# Side-chain substitutions in a minibinder against RsfS

The target is the ribosomal silencing factor RsfS from Oenococcus.

Target sequence: MESKELLEKIVQIADGKKAENLIALDIRDLSIISDYFLIASADTGRQVQAIAEEIIDQLHKKGISVSHVEGLGEDDWVLLDYGDVVVHLFTTEKRDYYKLEHLWSEAKTVDLSDWITAEF

Starting binder sequence: GAYNRFLSIIERKLKRKIAEIFKKQGATPEELELVKRFVSKYVELARRAPSPESALEILKQILELLGSKSEYLEAARAN

Predicted complex (target, then binder):
């Protein structure tokens, strides 16, 4: 599976589970660590955990297994390592504290508008 | 806490990626060990960083060395 196709699936699941302010950084030219960082937030740690669990569950049903997970449980920052895509889910407070999306000011963002459903 | 767990994942992933790439580029076990120690030194600096801003700066430095055995070995040998 292409890494951008994997990113699309994760973005669609996270958006459907009400993740906020989704940003995908294209880091292929900046680091060997992965192709994309997906960063999203929610108001509470409980909501962050629910989004993380939904991503893991829906991808598992499609035969896609997470490689590593950190922070699942009661943490305010959950990391899901899918190899070429690393997902970072924060509470809004912790996202503002760490500012991970500012790690590379020169990174291009992926246009997610076609993957996110507008909600009324 | 969460920051230290994040750094552990980054350290693990980076060492695995370096090993894959550098073995394909003919790295010796000694060269691989040198580069892994270099990564460990920088991750430890990030663990001890006094602020998230300085921690991100250190992480940026270790993550930006794009897949080149010679670049990593030069940096490791200089330190």
């Amino acid at each position: 599976m292409e890494s951008k196709e994997l990113l699309e699936k994760i973005v669609q699941i996270a958006d459907g589970k009400k993740a906020e302010n989704l940003i995908a950084l294209d880091i292929r030219d900046l680091s060997i660590i992965s192709d994309y960082f997906l960063i999203a937030s929610a108001d509470t740690g409980r909501q962050v955990q629910a989004i993380a669990e939904e991503i893991i569950d829906q991808l598992h049903k499609k035969g896609i297994s997470v490689s590593h997970v950190e922070g699942l449980g009661e943490d305010d920052w959950v990391l899901l390592d899918y190899g070429d895509v690393v997902v970072h889910l924060f509470t809004t407070e912790k996202r503002d504290y760490y500012k991970l999306e500012h790690l590379w000011s020169e990174a291009k963002t992926v246009d997610l508008s076609d993957w996110i459903t507008a909600e009324f | 806490g969460a920051y230290n767990r994040f750094l552990s994942i980054i350290e693990r992933k980076l060492k695995r990626k370096i090993a894959e790439i550098f073995k394909k580029q003919g790295a010796t076990p000694e060269e691989l060990e040198l580069v892994k120690r270099f990564v460990s030194k920088y991750v430890e600096l990030a663990r001890r960083a006094p602020s998230p801003e300085s921690a991100l700066e250190i992480l940026k430095q270790i993550l930006e060395l794009l897949g080149s055995k010679s670049e990593y070995l030069e940096a490791a040998r200089a330190n």

All structures and effects described here are computed predictions of the binding interface, not measurements.

## 1. L56Y

L56Y, in helix 3 of the binder, is predicted to stabilize the complex greatly relative to the starting design, the initial reference. Leu56 rests against target Leu100 and Leu103. Tyrosine keeps both, adds target His102 and hydrogen-bonds to the backbone of target Tyr98. Its ring probably suits this hydrophobic patch while its hydroxyl reaches a polar partner, though contacts also shift elsewhere in the interface. This variant becomes the reference.

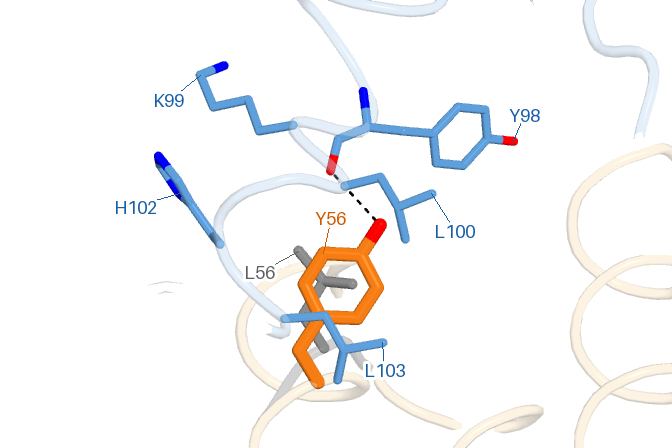
L56Y beside target Tyr98, Leu100, His102 and Leu103, with the old side chain gray, the new one orange and target residues blue. Each close-up shows one of several predicted models, with close polar atoms joined by dashes; the discussion ignores those that don't recur across predictions.

## 2. I10W

A large destabilization is predicted for I10W, in binder helix 1. Ile10 lies against target Ile33, whereas the tryptophan variant cannot be placed reliably on the target. The indole may be too bulky for the space that isoleucine fills. The reference keeps Ile10.

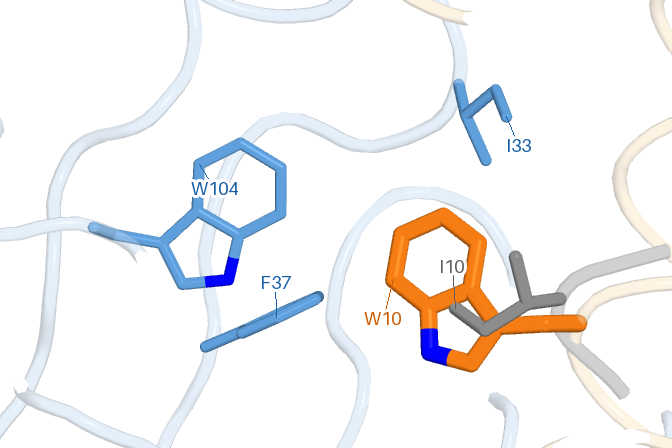
I10W with target Ile33, Phe37 and Trp104.

## 3. G67A

G67A, in the loop after binder helix 3, is predicted to destabilize the complex severely. Gly67 only grazes target Ile32, and the alanine variant has no dependable binding geometry. So faint a contact does not explain the loss; the loop may need a backbone conformation that glycine adopts more easily. Gly67 stays.

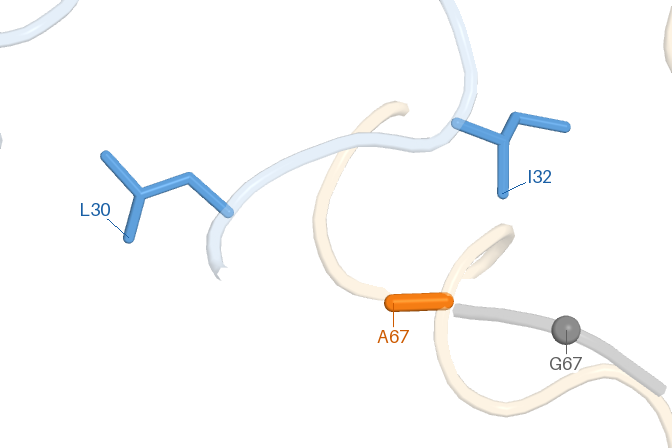
G67A laid onto the earlier design's pose, near target Leu30 and Ile32.

## 4. Y56M

With Y56M, the complex is predicted to be much less stable. Methionine touches target Tyr98 and Leu100 but gives up the backbone hydrogen bond and the contacts with target His102 and Leu103. Binder helix 1 also loses contacts, including that of Phe6 with target Leu100. A flexible hydrophobic chain apparently cannot replace the ring and hydroxyl, and Tyr56 is retained.

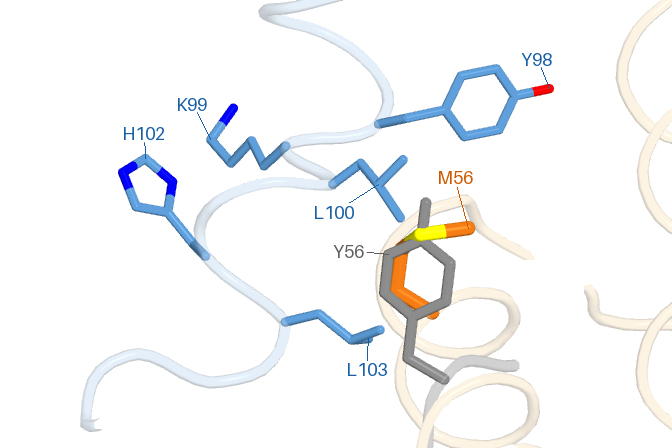
Y56M among target Tyr98, Leu100, His102 and Leu103.

## 5. E64R

E64R, just past binder helix 3, is predicted to stabilize the complex. Glu64 holds a negative charge close to target Glu106. Arginine turns that pairing into a salt bridge, lies against target Leu30 and Trp104, and hydrogen-bonds to the backbone of target Leu103. The gain could come from the new contacts or from relief of the repulsion. Arg64 enters the reference.

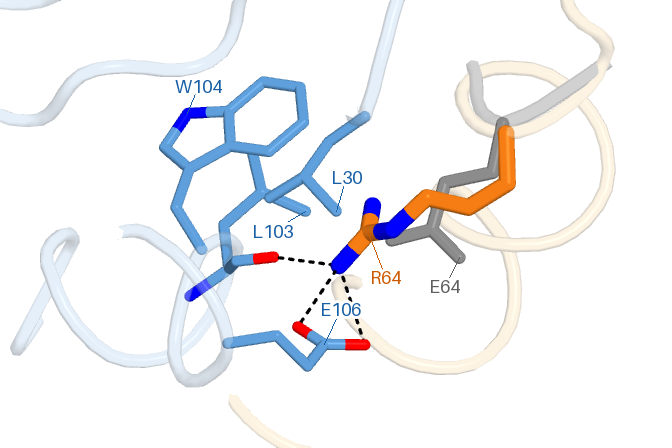
E64R with target Leu30, Leu103, Trp104 and Glu106.

## 6. F6S

The helix 1 substitution F6S is predicted to destabilize the complex sharply. Binder Phe6 nestles among target Trp77, His88 and Leu100; with serine, no trustworthy arrangement of the complex emerges. A small polar side chain would likely leave this aromatic and hydrophobic surface uncovered. Phe6 remains.

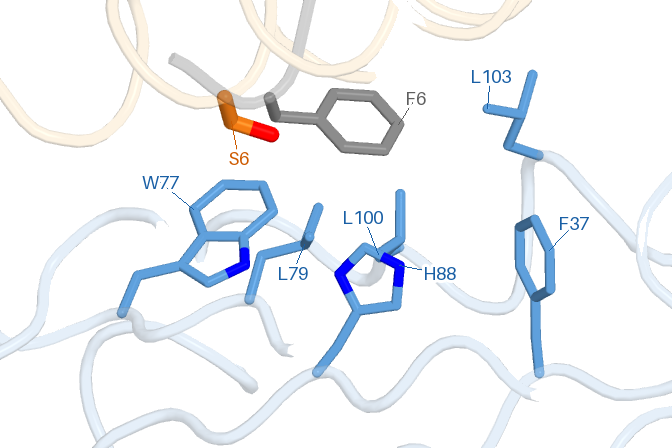
F6S near target Trp77, His88 and Leu100.

## 7. P52E

For P52E, in binder helix 3, the prediction is a far less stable complex. Pro52 sits against target Tyr97 and Tyr98, and the placement of the glutamate variant is uncertain. A charged side chain may suit these rings poorly, or the helix may rely on proline's rigidity. The reference is unchanged.

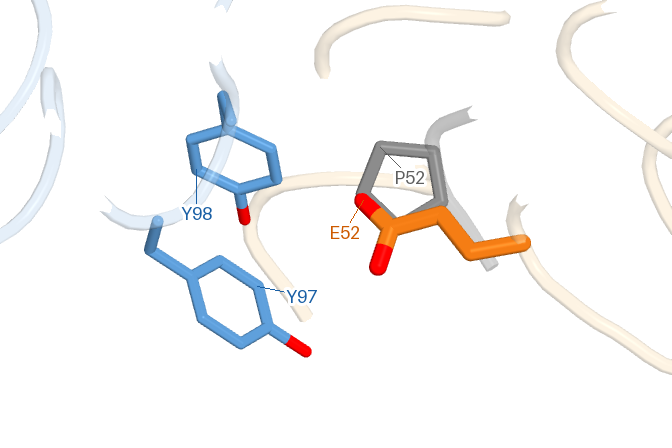
P52E beside target Tyr97 and Tyr98.

## 8. I9W

I9W, in binder helix 1, is predicted to stabilize the complex. Ile9 contacts His68, Glu70 and Leu79 on the target's strands. Tryptophan leaves Glu70, keeps the others and extends to target Ile33, Phe37, Asp81 and Val86, with a hydrogen bond to Asp81. The indole plausibly fills a broad hydrophobic site while offering its NH to the carboxylate. Trp9 is carried forward.

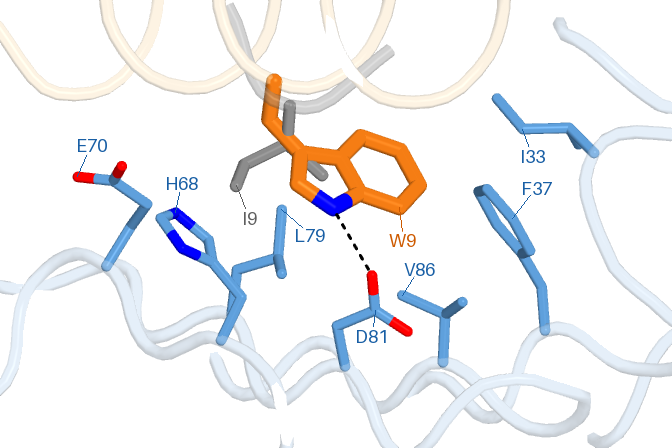
I9W with target Ile33, Phe37, His68, Leu79, Asp81 and Val86.

## 9. K17R

Predicted stability is essentially unchanged by K17R, in binder helix 1. Lys17 leans on target Ile32 and Ile33. Arginine stays against Ile32 and hydrogen-bonds to the backbone of both, but binder Lys13 loses its own bond to the Ile33 backbone. These changes may cancel. The reference keeps Lys17.

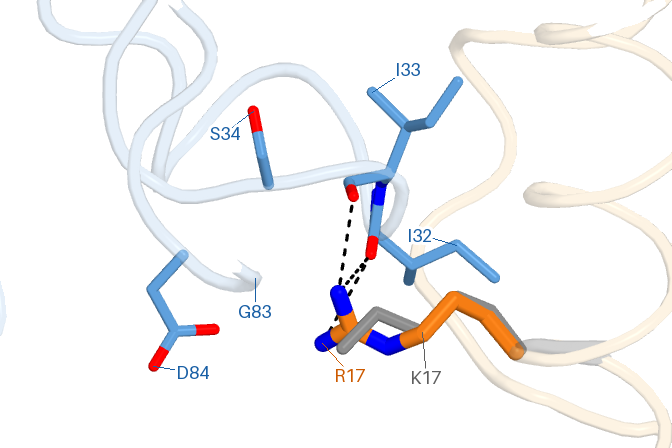
K17R near target Ile32, Ile33 and Ser34.

## 10. A2P

A2P, at the start of binder helix 1, is predicted to be neutral. Alanine and proline both touch target Trp77, so the ring brings no new partner. Proline is often tolerated in a helix's first turn, which may explain the lack of a penalty. Ala2 stays.

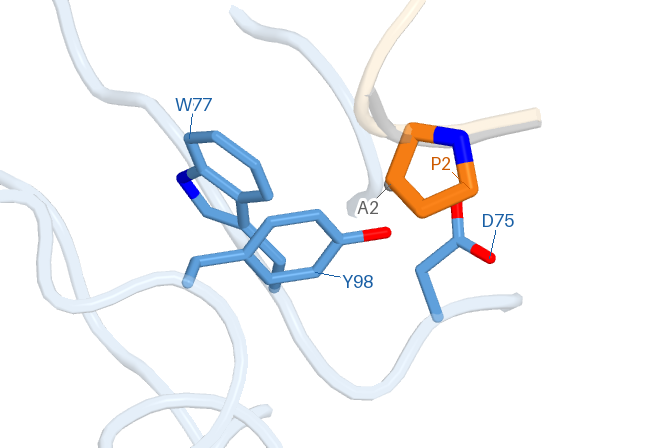
A2P with target Asp75, Trp77 and Tyr98.

## 11. R64Q

R64Q is predicted to leave the complex about as stable as the reference. Glutamine loses the salt bridge and backbone hydrogen bond and only skims target Leu30, Leu103, Trp104 and Glu106, while binder Lys60 gains a hydrogen bond to target Ser105. This suggests that E64R helps mainly by removing a negative charge, although Lys60 may be compensating here. Arg64 is kept.

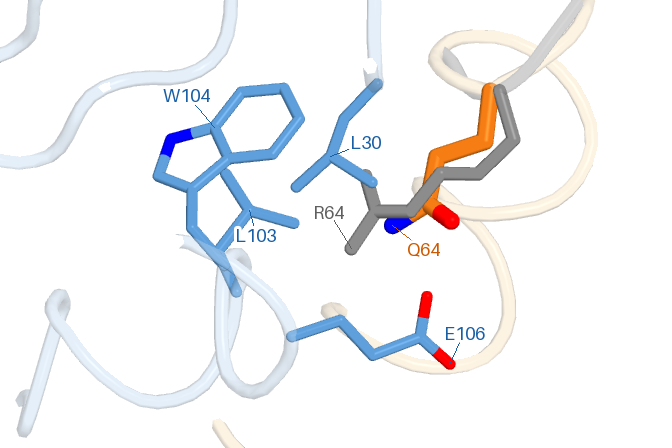
R64Q beside target Leu30, Leu103, Trp104 and Glu106.

## 12. L63P

Destabilization is predicted for L63P, at the end of binder helix 3. Leu63 contacts target Ile33, Leu103 and Trp104, and its backbone hydrogen-bonds to target Ser31. Proline holds no lasting contact with the target, and neighbouring binder Arg64 loses its bond to the target Leu103 backbone. Lost hydrophobic packing and a distorted helix end probably outweigh the contacts gained elsewhere. Leu63 remains.

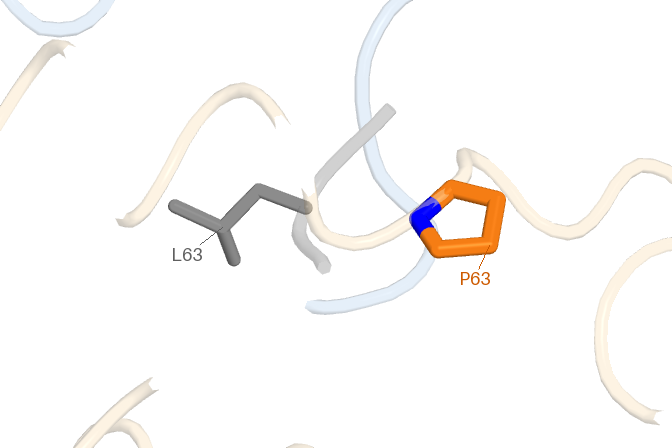
L63P, with the old binder laid onto the new pose and no target residue close enough to draw.

## 13. E53N

E53N, in binder helix 3, makes little difference to predicted stability. Glu53 brushes target Lys99 and His102, and asparagine brushes only His102. The position appears peripheral enough that its charge matters little. The substitution is not adopted.

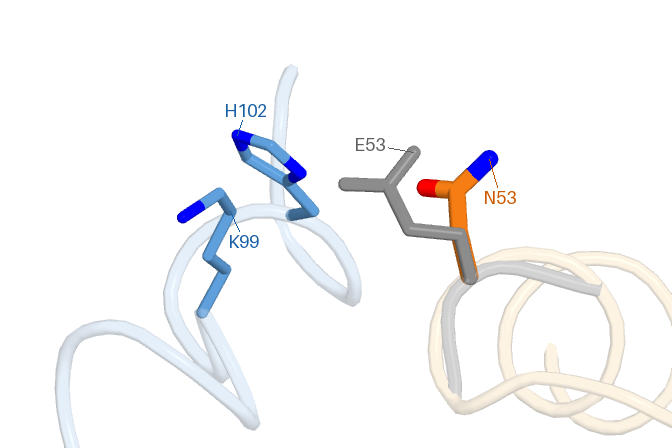
E53N near target Lys99 and His102.

## 14. Y72W

The complex is predicted to be stabilized by Y72W, in binder helix 4. Both rings lie against target Ile32, while binder Lys17 loses contact with target Ile33 and binder Arg64 with target Leu30. The contacts do not explain the gain, though the larger ring may cover Ile32 more fully. This variant becomes the reference.

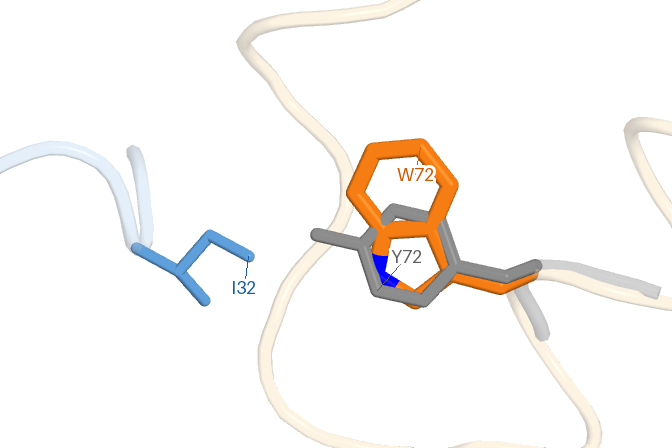
Y72W beside target Ile32.

## 15. I21W

I21W, in binder helix 1, is predicted neither to stabilize nor to destabilize the complex appreciably. Isoleucine and tryptophan each meet target Ile32. Binder Leu14, Lys17 and Trp72 already surround that residue, so extra bulk may have little left to bury. Ile21 is retained.

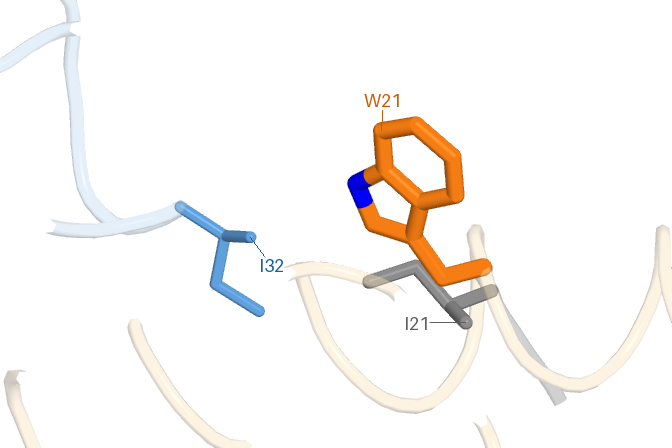
I21W beside target Ile32.

## 16. R5N

No clear change in stability is predicted for R5N, in binder helix 1. Arg5 forms salt bridges with target Glu70 and Asp75. Asparagine gives these up but stays against Glu70 and hydrogen-bonds to it. Salt bridges exposed to water often contribute little net energy, which may be the case here. The reference keeps Arg5.

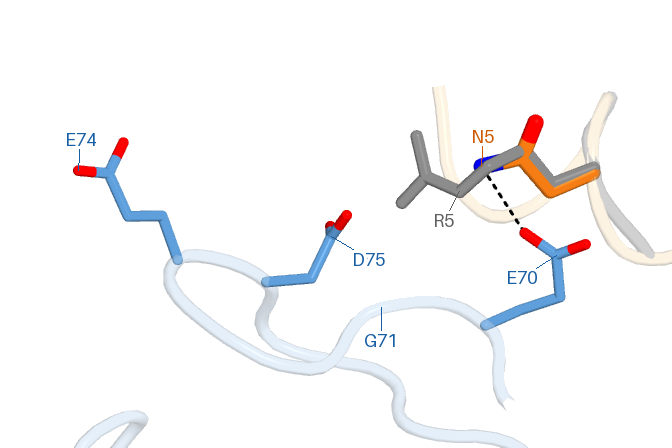
R5N with target Glu70, Gly71, Glu74 and Asp75.

## 17. A2P

Made in the reference that now carries Trp72, A2P again leaves predicted stability about level. Proline keeps alanine's contact with target Trp77 and this time also reaches target Asp75, while binder Tyr56 loses its packing against target Tyr98. The exchange seems to bring no net benefit, and Ala2 stays.

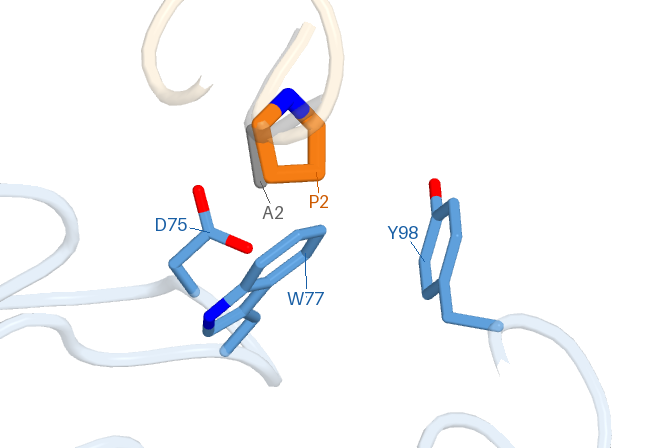
A2P near target Asp75, Trp77 and Tyr98.

## 18. L66G

L66G, in the loop after binder helix 3, is predicted to be roughly neutral. Leu66 rests on target Leu30 and Ser31, whereas glycine only just reaches target Ile32. Binder Lys17 regains target Ile33 and binder Arg64 regains target Leu30, perhaps offsetting the missing side chain. Leu66 is kept.

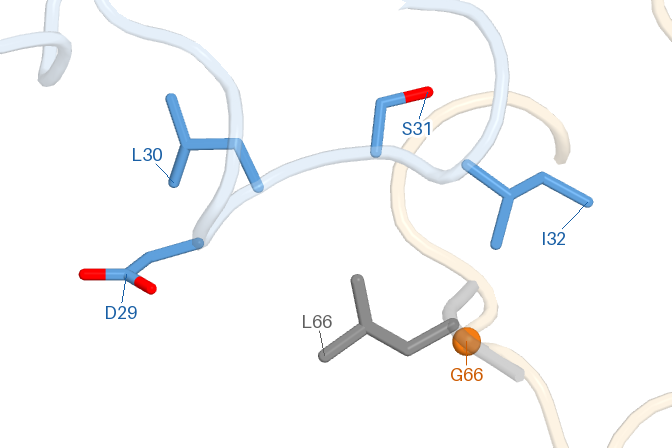
L66G with target Asp29, Leu30, Ser31 and Ile32.

## The best design and what RsfS favors

The best design is variant 14, which combines I9W, L56Y, E64R and Y72W. Its interface is modelled with confidence, and its complex is predicted to be far more stable than that of the starting design.

Final binder sequence: GAYNRFLSWIERKLKRKIAEIFKKQGATPEELELVKRFVSKYVELARRAPSPESAYEILKQILRLLGSKSEWLEAARAN

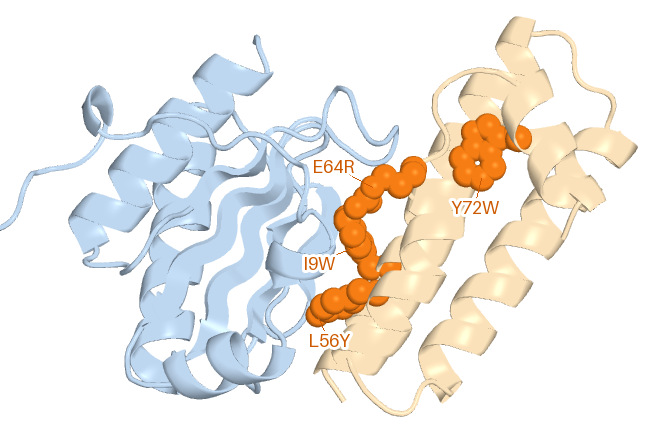
The whole final complex, with the target pale blue, the binder pale orange and side chains that differ from the start as orange spheres.

The predictions favor aromatic side chains on the target's hydrophobic surfaces, especially rings that can also donate a hydrogen bond. Binder Tyr56 covers target Leu100, His102 and Leu103 while bonding to the Tyr98 backbone, and binder Trp9 spans the target's strands while bonding to Asp81. Binder Phe6 suits the surface around target Trp77, and tryptophan is preferred over tyrosine at binder position 72, beside target Ile32.

They also favor keeping binder Pro52 against target Tyr97 and Tyr98, binder Leu63 against target Ile33, Leu103 and Trp104, and Gly67 in the binder's loop. Position 64, facing target Glu106, does about equally well with arginine or glutamine. Binder positions 2, 5, 17, 21, 53 and 66 tolerate the substitutions tried without clear gain.

The choices to avoid, on these predictions, are glutamate at binder position 52 or 64, a small polar residue at 6, leucine or methionine at 56, tryptophan at 10, proline at 63 and alanine at 67.